The binder covers a patch of β-strands and adjoining loops on an ATP-dependent zinc protease from a Bdellovibrionales bacterium. On this surface, lysines and arginines lie alongside a tyrosine, a glutamate and several aliphatic side chains. The binder is a nanobody (VHH) that meets the patch with all three of its binding loops, CDR1, CDR2 and CDR3. All structures and outcomes here are computed predictions, not laboratory measurements.

Target sequence: MKKKPEKGILGWREIIAIPTLGIKQINVKVDTGAQTSALHVTNLKVKKRGRTKFAYFRVHPKQKSSLPIIETKAKIKDFRRIRSSNGIVSERPVIDVDIVIGQNKFQIELNLVNRDLMGYRMLLGRSAMKGRYLVDSGKSYQQSKHRKKRKKHI

Starting nanobody: QVQLVESGGGLVQPGGSLRLSCAASGSIVSDFPMGWYRQAPGKQRELVAHISLDGETRYADSVKGRFTISRDNAKNTVYLQMNSLKPEDTAVYYCNEALFTLVGSRLIALEPDGSWGQGTQVTVSS

Modelled complex:
Amino acid sequence: MKKKPEKGILGWREIIAIPTLGIKQINVKVDTGAQTSALHVTNLKVKKRGRTKFAYFRVHPKQKSSLPIIETKAKIKDFRRIRSSNGIVSERPVIDVDIVIGQNKFQIELNLVNRDLMGYRMLLGRSAMKGRYLVDSGKSYQQSKHRKKRKKHI
Amino acid sequence: QVQLVESGGGLVQPGGSLRLSCAASGSIVSDFPMGWYRQAPGKQRELVAHISLDGETRYADSVKGRFTISRDNAKNTVYLQMNSLKPEDTAVYYCNEALFTLVGSRLIALEPDGSWGQGTQVTVSS
Repeated sequence: MKKKPEKGILGWREIIAIPTLGIKQINVKVDTGAQTSALHVTNLKVKKRGRTKFAYFRVHPKQKSSLPIIETKAKIKDFRRIRSSNGIVSERPVIDVDIVIGQNKFQIELNLVNRDLMGYRMLLGRSAMKGRYLVDSGKSYQQSKHRKKRKKHI
Repeated sequence: QVQLVESGGGLVQPGGSLRLSCAASGSIVSDFPMGWYRQAPGKQRELVAHISLDGETRYADSVKGRFTISRDNAKNTVYLQMNSLKPEDTAVYYCNEALFTLVGSRLIALEPDGSWGQGTQVTVSS
């Protein structure tokens, strides 16, 4: 059964969880100009386990803070050529993750990038929102209003 | 599959030293971030030392300055040098892959995917 008329509302920024990576809270910028979601990572290493490749990396989910630091890993689904906003194409690992936005949990693809995402640690792309959300460009935290005062600095 | 054998534990007086060894088979220790964990009776297993893929090390506050984790890739072995031992260091010590979260000064581990070895008992008693 299709649920088109019941799409949720995202602000232009939200706080979400990524249980697959052990991330309880991370700020995400909603980016309707990007098809695929992106995560800023550091210390990225690729290791083989038989025919499967794994990415080992660190995430700094809080902007403007050195903590927390989360070291994690994920199975690499493939490597994709992705054009950044400055026109440069790079090959990036792509992983599948479960994300939690409000009360909704669902799987998305996430490319791993080793450079800053305009001051955000994660961009939420169109494929993650398609069929699920509309974006209110004038509002923040429409799915994450329960966040603590400390999570609202921007 | 991967087997981890811890050794080097024993009974030591406060202020003493021990060096623990973790021999791995079925995997290469330089391919994983590795850690030493300990579990005292009635307590949860906790990560006390971590070594990353690039050799960077981190420690729980309770052991910082006293414990040193290291890795010998030629011997496929991870070590824990424990100095200035205290009674509260008494525990069974285990090695395993370690993925950490650092929250404030707290070093917390995600549960590793693999099986645990039998561990090695360290007892610090006067």

Each variant makes substitutions in the incumbent, the best nanobody so far, and is compared with it.

## Variant 1: L99I+L102A+P112D

L99I+L102A+P112D, all in CDR3, is predicted to destabilize the complex severely. In the starting design, L99 packs against target Y56, E71, T72 and K73. Binder L102 rests on target L67 and I69 and shares a backbone hydrogen bond with I69, while binder P112 has no lasting contact. The variant cannot be placed reliably. Lost hydrophobic packing is a plausible cause, but no single substitution can be blamed.

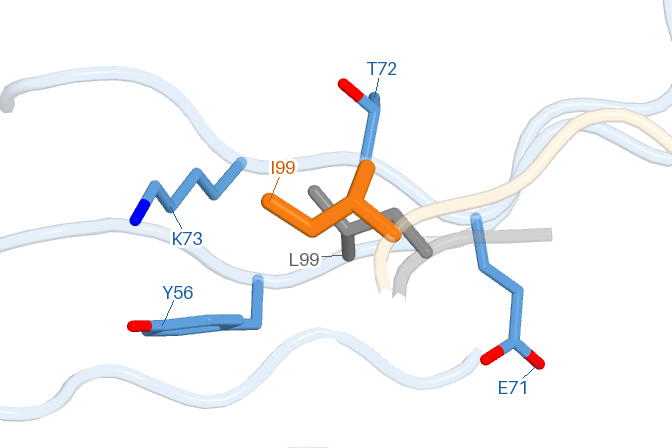
L99I beside target Y56, E71, T72 and K73, with the old side chain gray, the new one orange and target residues blue. Each close-up shows one of several predicted models, with close polar atoms joined by dashes; the text follows the consensus of the predictions, so the two can differ.

## Variant 2: D31Y

In CDR1, D31Y is predicted to destabilize the complex greatly. The aspartate forms a salt bridge with target K47, and with tyrosine no dependable binding mode emerges. This basic part of the target may need a negative partner, or may lack room for a ring.

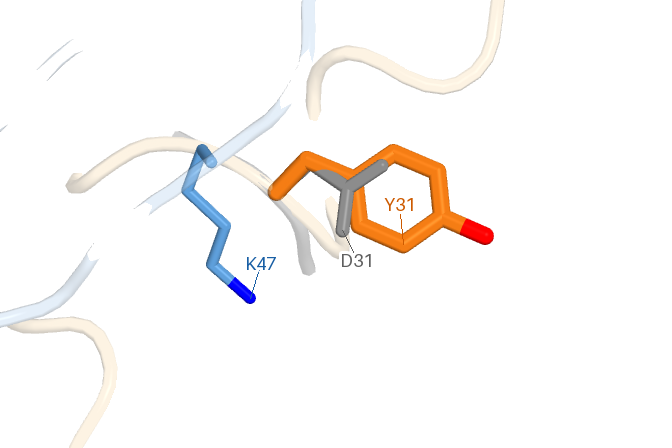
D31Y near target K47, with the variant laid onto the earlier pose.

## Variant 3: A98Y

A large destabilization is predicted for A98Y. This CDR3 alanine only grazes target E71, and the tyrosine variant has no trustworthy placement. A bulky ring here could crowd the interface or displace the neighboring binder residues L99 and F100.

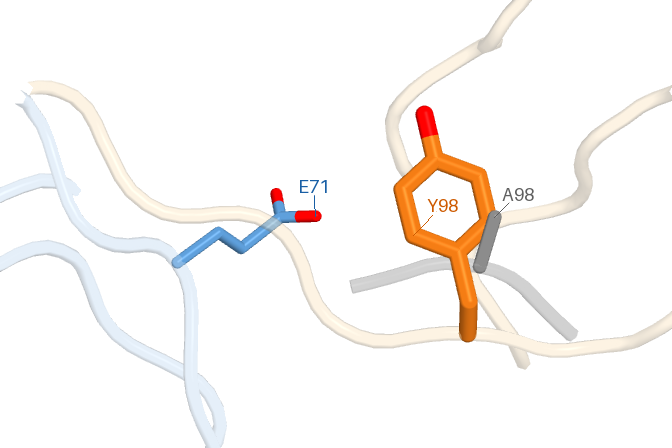
A98Y near target E71, overlaid on the earlier pose.

## Variant 4: L102W

L102W, further along CDR3, is predicted to destabilize the complex sharply. Leucine fits against target L67 and I69 while its backbone pairs with I69; where tryptophan would sit is uncertain. Both are hydrophobic, so size is the likelier problem: an indole may hold the two backbones apart.

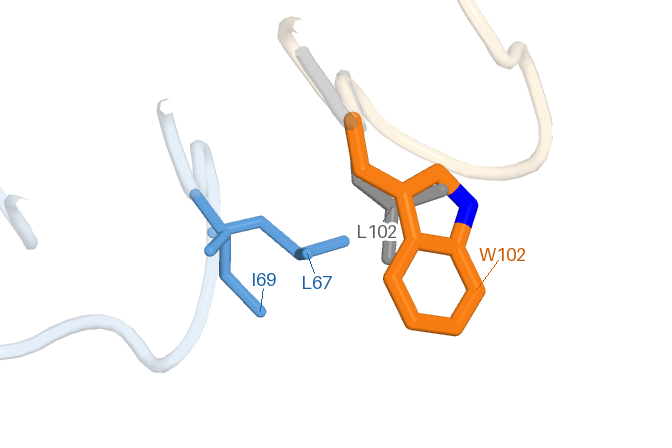
L102W with target L67 and I69.

## Variant 5: L99I+F100L+I108E

Together, the CDR3 substitutions L99I+F100L+I108E are predicted to destabilize the complex heavily. Binder L99 covers the patch around target Y56. Binder F100 lies against target R58, I69 and E71 and pairs with the E71 backbone, whereas binder I108 makes no persistent contact. No clear pose remains. Reshaping two adjacent packing residues could account for this, though the added charge may also contribute.

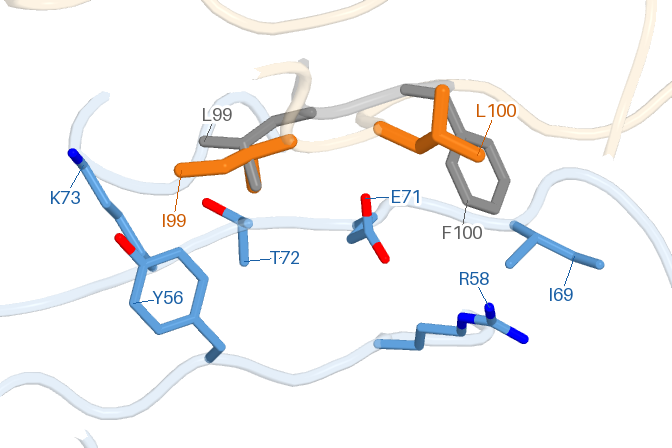
L99I+F100L on the earlier pose, with target Y56, R58, I69, E71, T72 and K73.

## Variant 6: L99Y

L99Y is predicted to stabilize the complex, and this variant becomes the incumbent. Tyrosine touches the same target residues as leucine: Y56, E71, T72 and K73. Its ring and hydroxyl may suit this partly aromatic, partly polar surface.

Elsewhere, binder F32 gains packing with target Y56, and binder E97 gains a salt bridge to target R49 while losing its hydrogen bond to Y56. Binder H50 loses its hydrogen bond to target E71, and binder L53 its packing with target K47. With such a mixed exchange, the source of the gain is unclear.

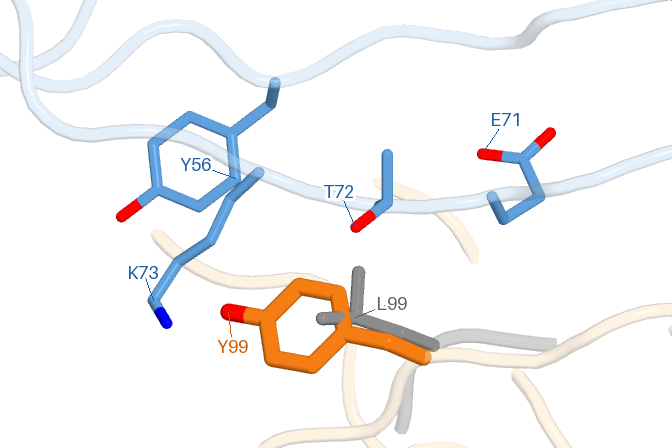
L99Y among target Y56, E71, T72 and K73.

## Variant 7: D31E+F100V+G104W

The prediction for D31E+F100V+G104W is a much less stable complex. In the incumbent, D31 pairs with target K47, F100 has packing and a backbone hydrogen bond with target E71, and G104 brushes target L67. The variant finds no convincing orientation. A longer acid, a missing aromatic ring and the loss of a flexible glycine could each disturb the fit.

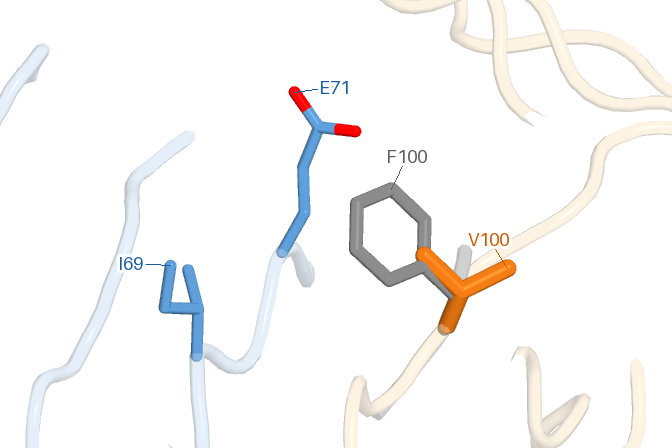
F100V with target I69 and E71.

## Variant 8: D54R+Y99G+L110N

D54R+Y99G+L110N is predicted to destabilize the complex by a wide margin. In the incumbent's CDR2, D54 forms a salt bridge with target K45, which arginine would be expected to repel. Glycine at binder position 99 removes the side chain covering the target's Y56 patch. Binder L110 lightly touches target L21, G22 and I70 through T72. Without a reliable new pose, these effects cannot be separated.

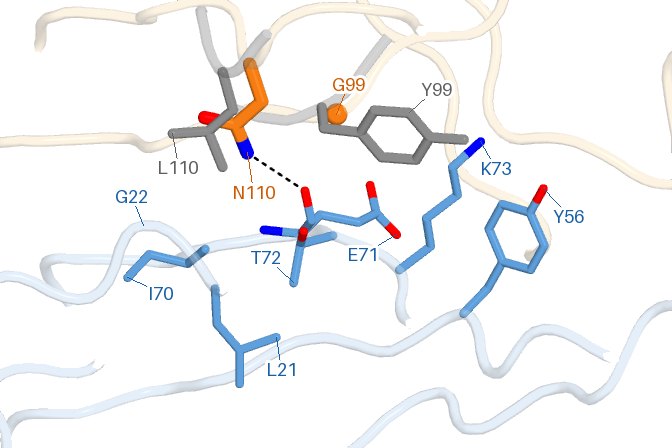
Y99G+L110N with target L21, G22, Y56 and I70 through K73.

## Variant 9: T101L+L102I+L110D

With T101L+L102I+L110D, the complex is predicted to be strongly destabilized. Binder T101 packs against target I70, next to the backbone pairing of binder L102 with target I69. The new contacts cannot be assigned. Isoleucine branches closer to the backbone than leucine, and aspartate would bring negative charge near target E71; either might be costly.

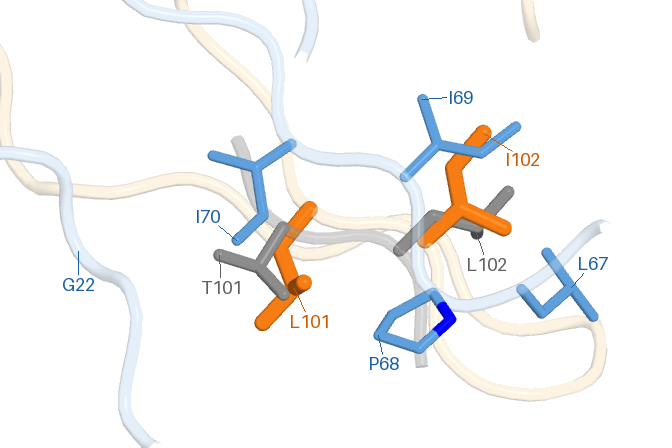
T101L+L102I with target G22, L67, P68, I69 and I70.

## Variant 10: Y99L+T101I+V103I

Y99L+T101I+V103I is predicted to stabilize the complex, and all three substitutions carry forward. Each position keeps its partners: binder L99 covers the target's Y56 patch, binder I101 rests on target I70, and binder I103 skims target P68. Binder H50 regains its hydrogen bond to target E71, binder D31 and L53 gain packing with target K47, and binder F32 leaves target Y56.

Isoleucine is plausibly a better match than polar threonine for the nonpolar target I70, but that substitution is not tested alone.

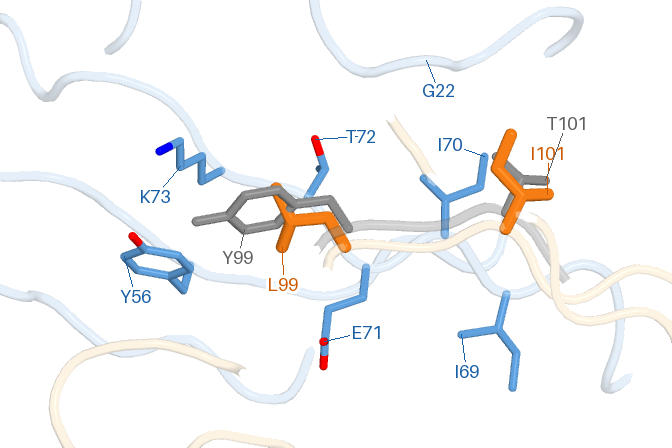
Y99L+T101I with target G22, Y56 and I69 through K73.

## Variant 11: L110E

On its own, L110E is predicted to destabilize the complex drastically. The CDR3 leucine makes only glancing contact with target L21, E71 and T72, yet the glutamate variant has no credible pose. With so little packing to lose, the likelier cause is a carboxylate near target E71 and the surrounding backbone carbonyls.

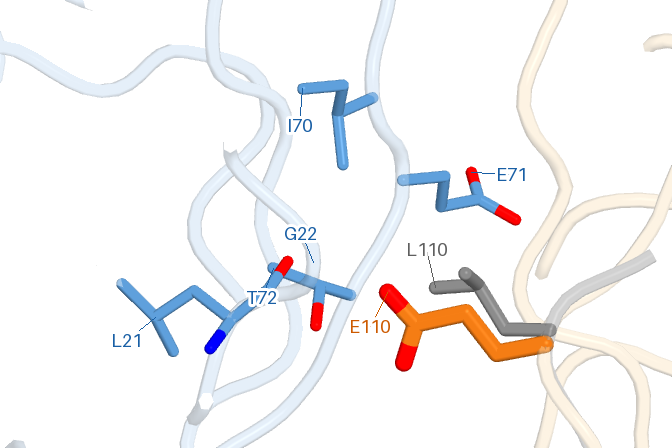
L110E on the earlier pose, with target L21, G22, I70, E71 and T72.

## Variant 12: L110Q

At the same position, L110Q is predicted to stabilize the complex, giving a new incumbent. Glutamine replaces leucine's faint contacts with a hydrogen bond to the backbone of target E71. Binder F100 gains packing with target R58 and I69 and a further hydrogen bond to E71, while binder D54 loses its bond to target N43.

Glutamine is nearly the shape of glutamate but is neutral and can donate hydrogen bonds. The contrast suggests that this site accepts polarity but not negative charge.

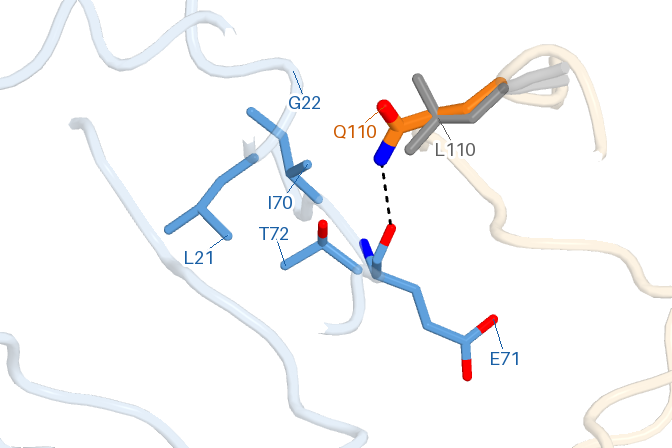
L110Q with target L21, G22, I70, E71 and T72.

## Variant 13: D54E+E97W+A98Y

A major destabilization is predicted for D54E+E97W+A98Y. Binder D54 is now only marginally in touch with target N43 and K45. Binder E97, however, hydrogen-bonds to target Y56 and forms a salt bridge with target K73, a charge pairing that tryptophan cannot supply. The variant's placement is unresolved. Since A98Y is very damaging alone, the result says little about the other two substitutions.

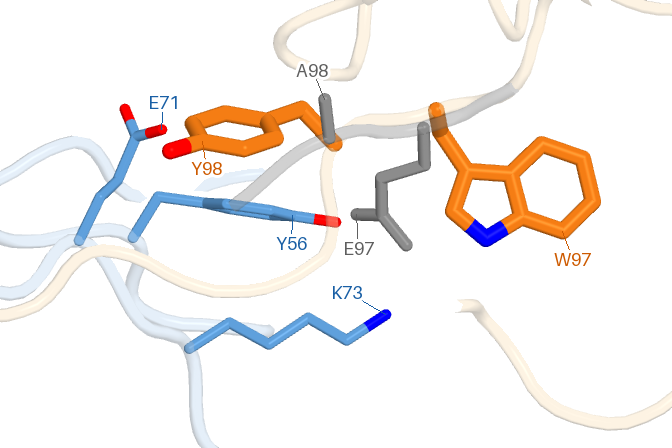
E97W+A98Y on the earlier pose, with target Y56, E71 and K73.

## Variant 14: S30I

S30I is predicted to leave stability about the same and is not kept. The CDR1 serine just reaches target K47, and isoleucine has no consistent partner. Binder D31 trades its salt bridge to target K47 and its backbone hydrogen bond to target R49 for a salt bridge to R49. Binder F32 moves from target R49 to Y56. These exchanges appear to offset each other.

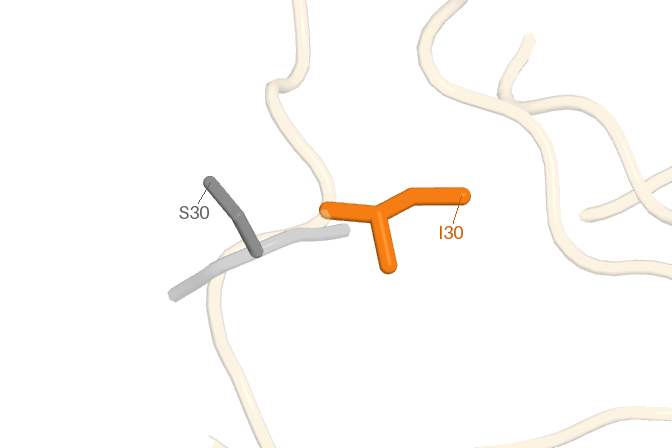
S30I with the old binder laid onto the new pose and no target residue close enough to draw.

## Variant 15: G104R

Predicted stability is essentially unchanged by G104R, so the incumbent stays. Like glycine, arginine brushes target L67, and it adds a faint touch on target I154. Binder Q110 gains a hydrogen bond to the backbone of target L21, without evident benefit. This CDR3 position seems peripheral enough to accommodate a long side chain.

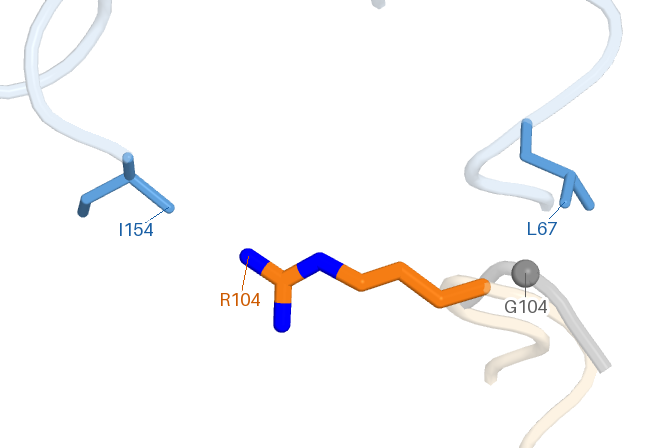
G104R with target L67 and I154.

## Variant 16: P33E

P33E, in CDR1, is predicted to destabilize the complex severely. Proline sits against target Y56 and E71, and the glutamate variant settles into no well-defined pose. The substitution would put like charges together and remove a backbone restraint, either of which could explain the loss.

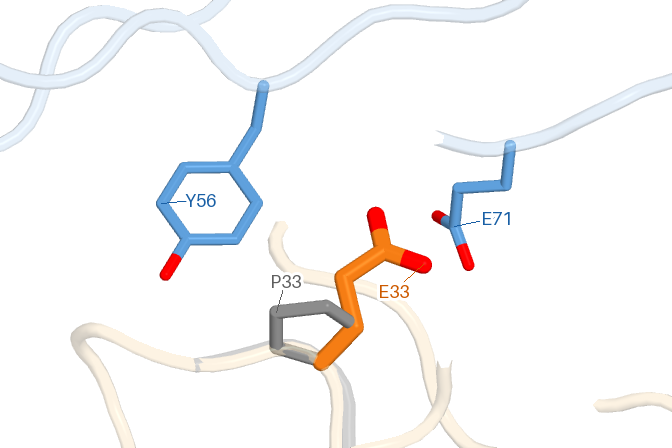
P33E on the earlier pose, with target Y56 and E71.

## Variant 17: L99F

L99F is predicted to destabilize the complex. Phenylalanine retains leucine's contacts with target Y56, E71, T72 and K73. However, backbone hydrogen bonds are lost between binder D31 and target R49 and between binder F100 and target E71. Binder E97 loses packing with target K73 but gains a salt bridge to R49.

Tyrosine helps here in variant 6, so an aromatic ring is not in itself the problem. The missing hydroxyl or the altered CDR3 background may explain the difference.

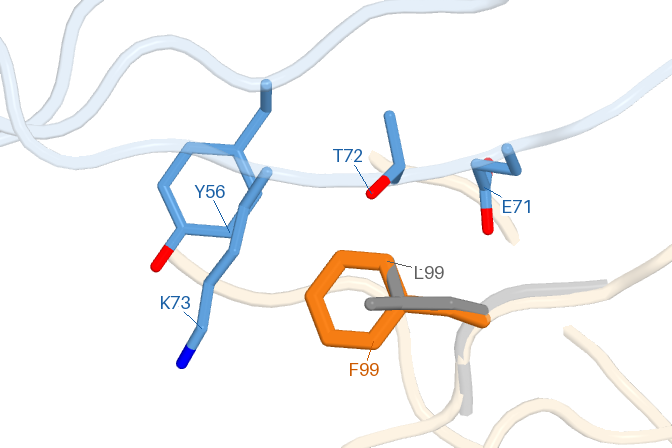
L99F among target Y56, E71, T72 and K73.

## Variant 18: I101T+R106S+Q110L

The combination I101T+R106S+Q110L is predicted to destabilize the complex. Binder T101 still contacts target I70, and neither residue at binder position 106 engages the target steadily. Leucine at 110 gives up the hydrogen bond to the target E71 backbone. Binder F100 also loses its packing with target R58 and I69 and its extra bond to E71. This mirrors variant 12 and points to Q110L, although the other substitutions may contribute.

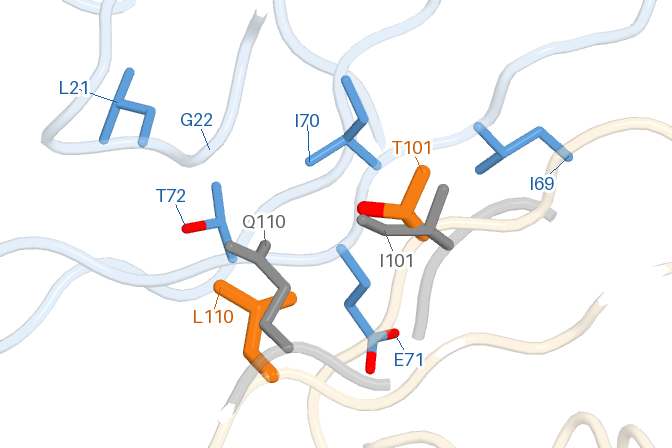
I101T+Q110L with target L21, G22 and I69 through T72.

## The final design

The best design is variant 12, which differs from the start by T101I+V103I+L110Q and is predicted to form a far more stable complex.

Final nanobody: QVQLVESGGGLVQPGGSLRLSCAASGSIVSDFPMGWYRQAPGKQRELVAHISLDGETRYADSVKGRFTISRDNAKNTVYLQMNSLKPEDTAVYYCNEALFILIGSRLIAQEPDGSWGQGTQVTVSS

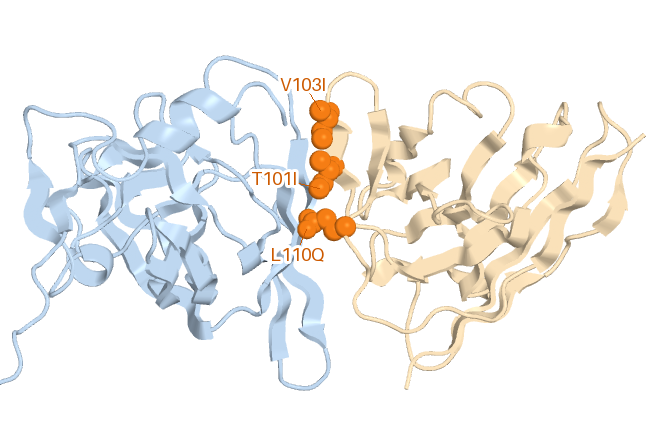
The whole final complex, with the target pale blue, the binder pale orange and side chains that differ from the start as orange spheres.

## What this target wants

The predictions favor a CDR3 that runs along target I69 through K73, with binder F100 and L102 pairing backbone to backbone with target E71 and I69. They support keeping phenylalanine at 100 and leucine at 102, although only L102W tests either position alone. Position 99 is served by leucine or, in the starting background, tyrosine. Isoleucines at 101 and 103 are favored as a pair. At 110, the preferred side chain is glutamine, a neutral amide that reaches the target backbone.

Around this core, the favored design sets acids against the target's bases: binder D31 with target K47, binder E56 with target R58, and binder E97 and D113 with target K73. Binder P33 and L53 supply nonpolar packing against target Y56. Binder positions 30 and 104 tolerate isoleucine and arginine, respectively, without gain.

The predictions disfavor acids at binder positions 33 and 110, both near target E71, as well as tyrosine in place of D31 and bulky aromatic rings at 98 or 102.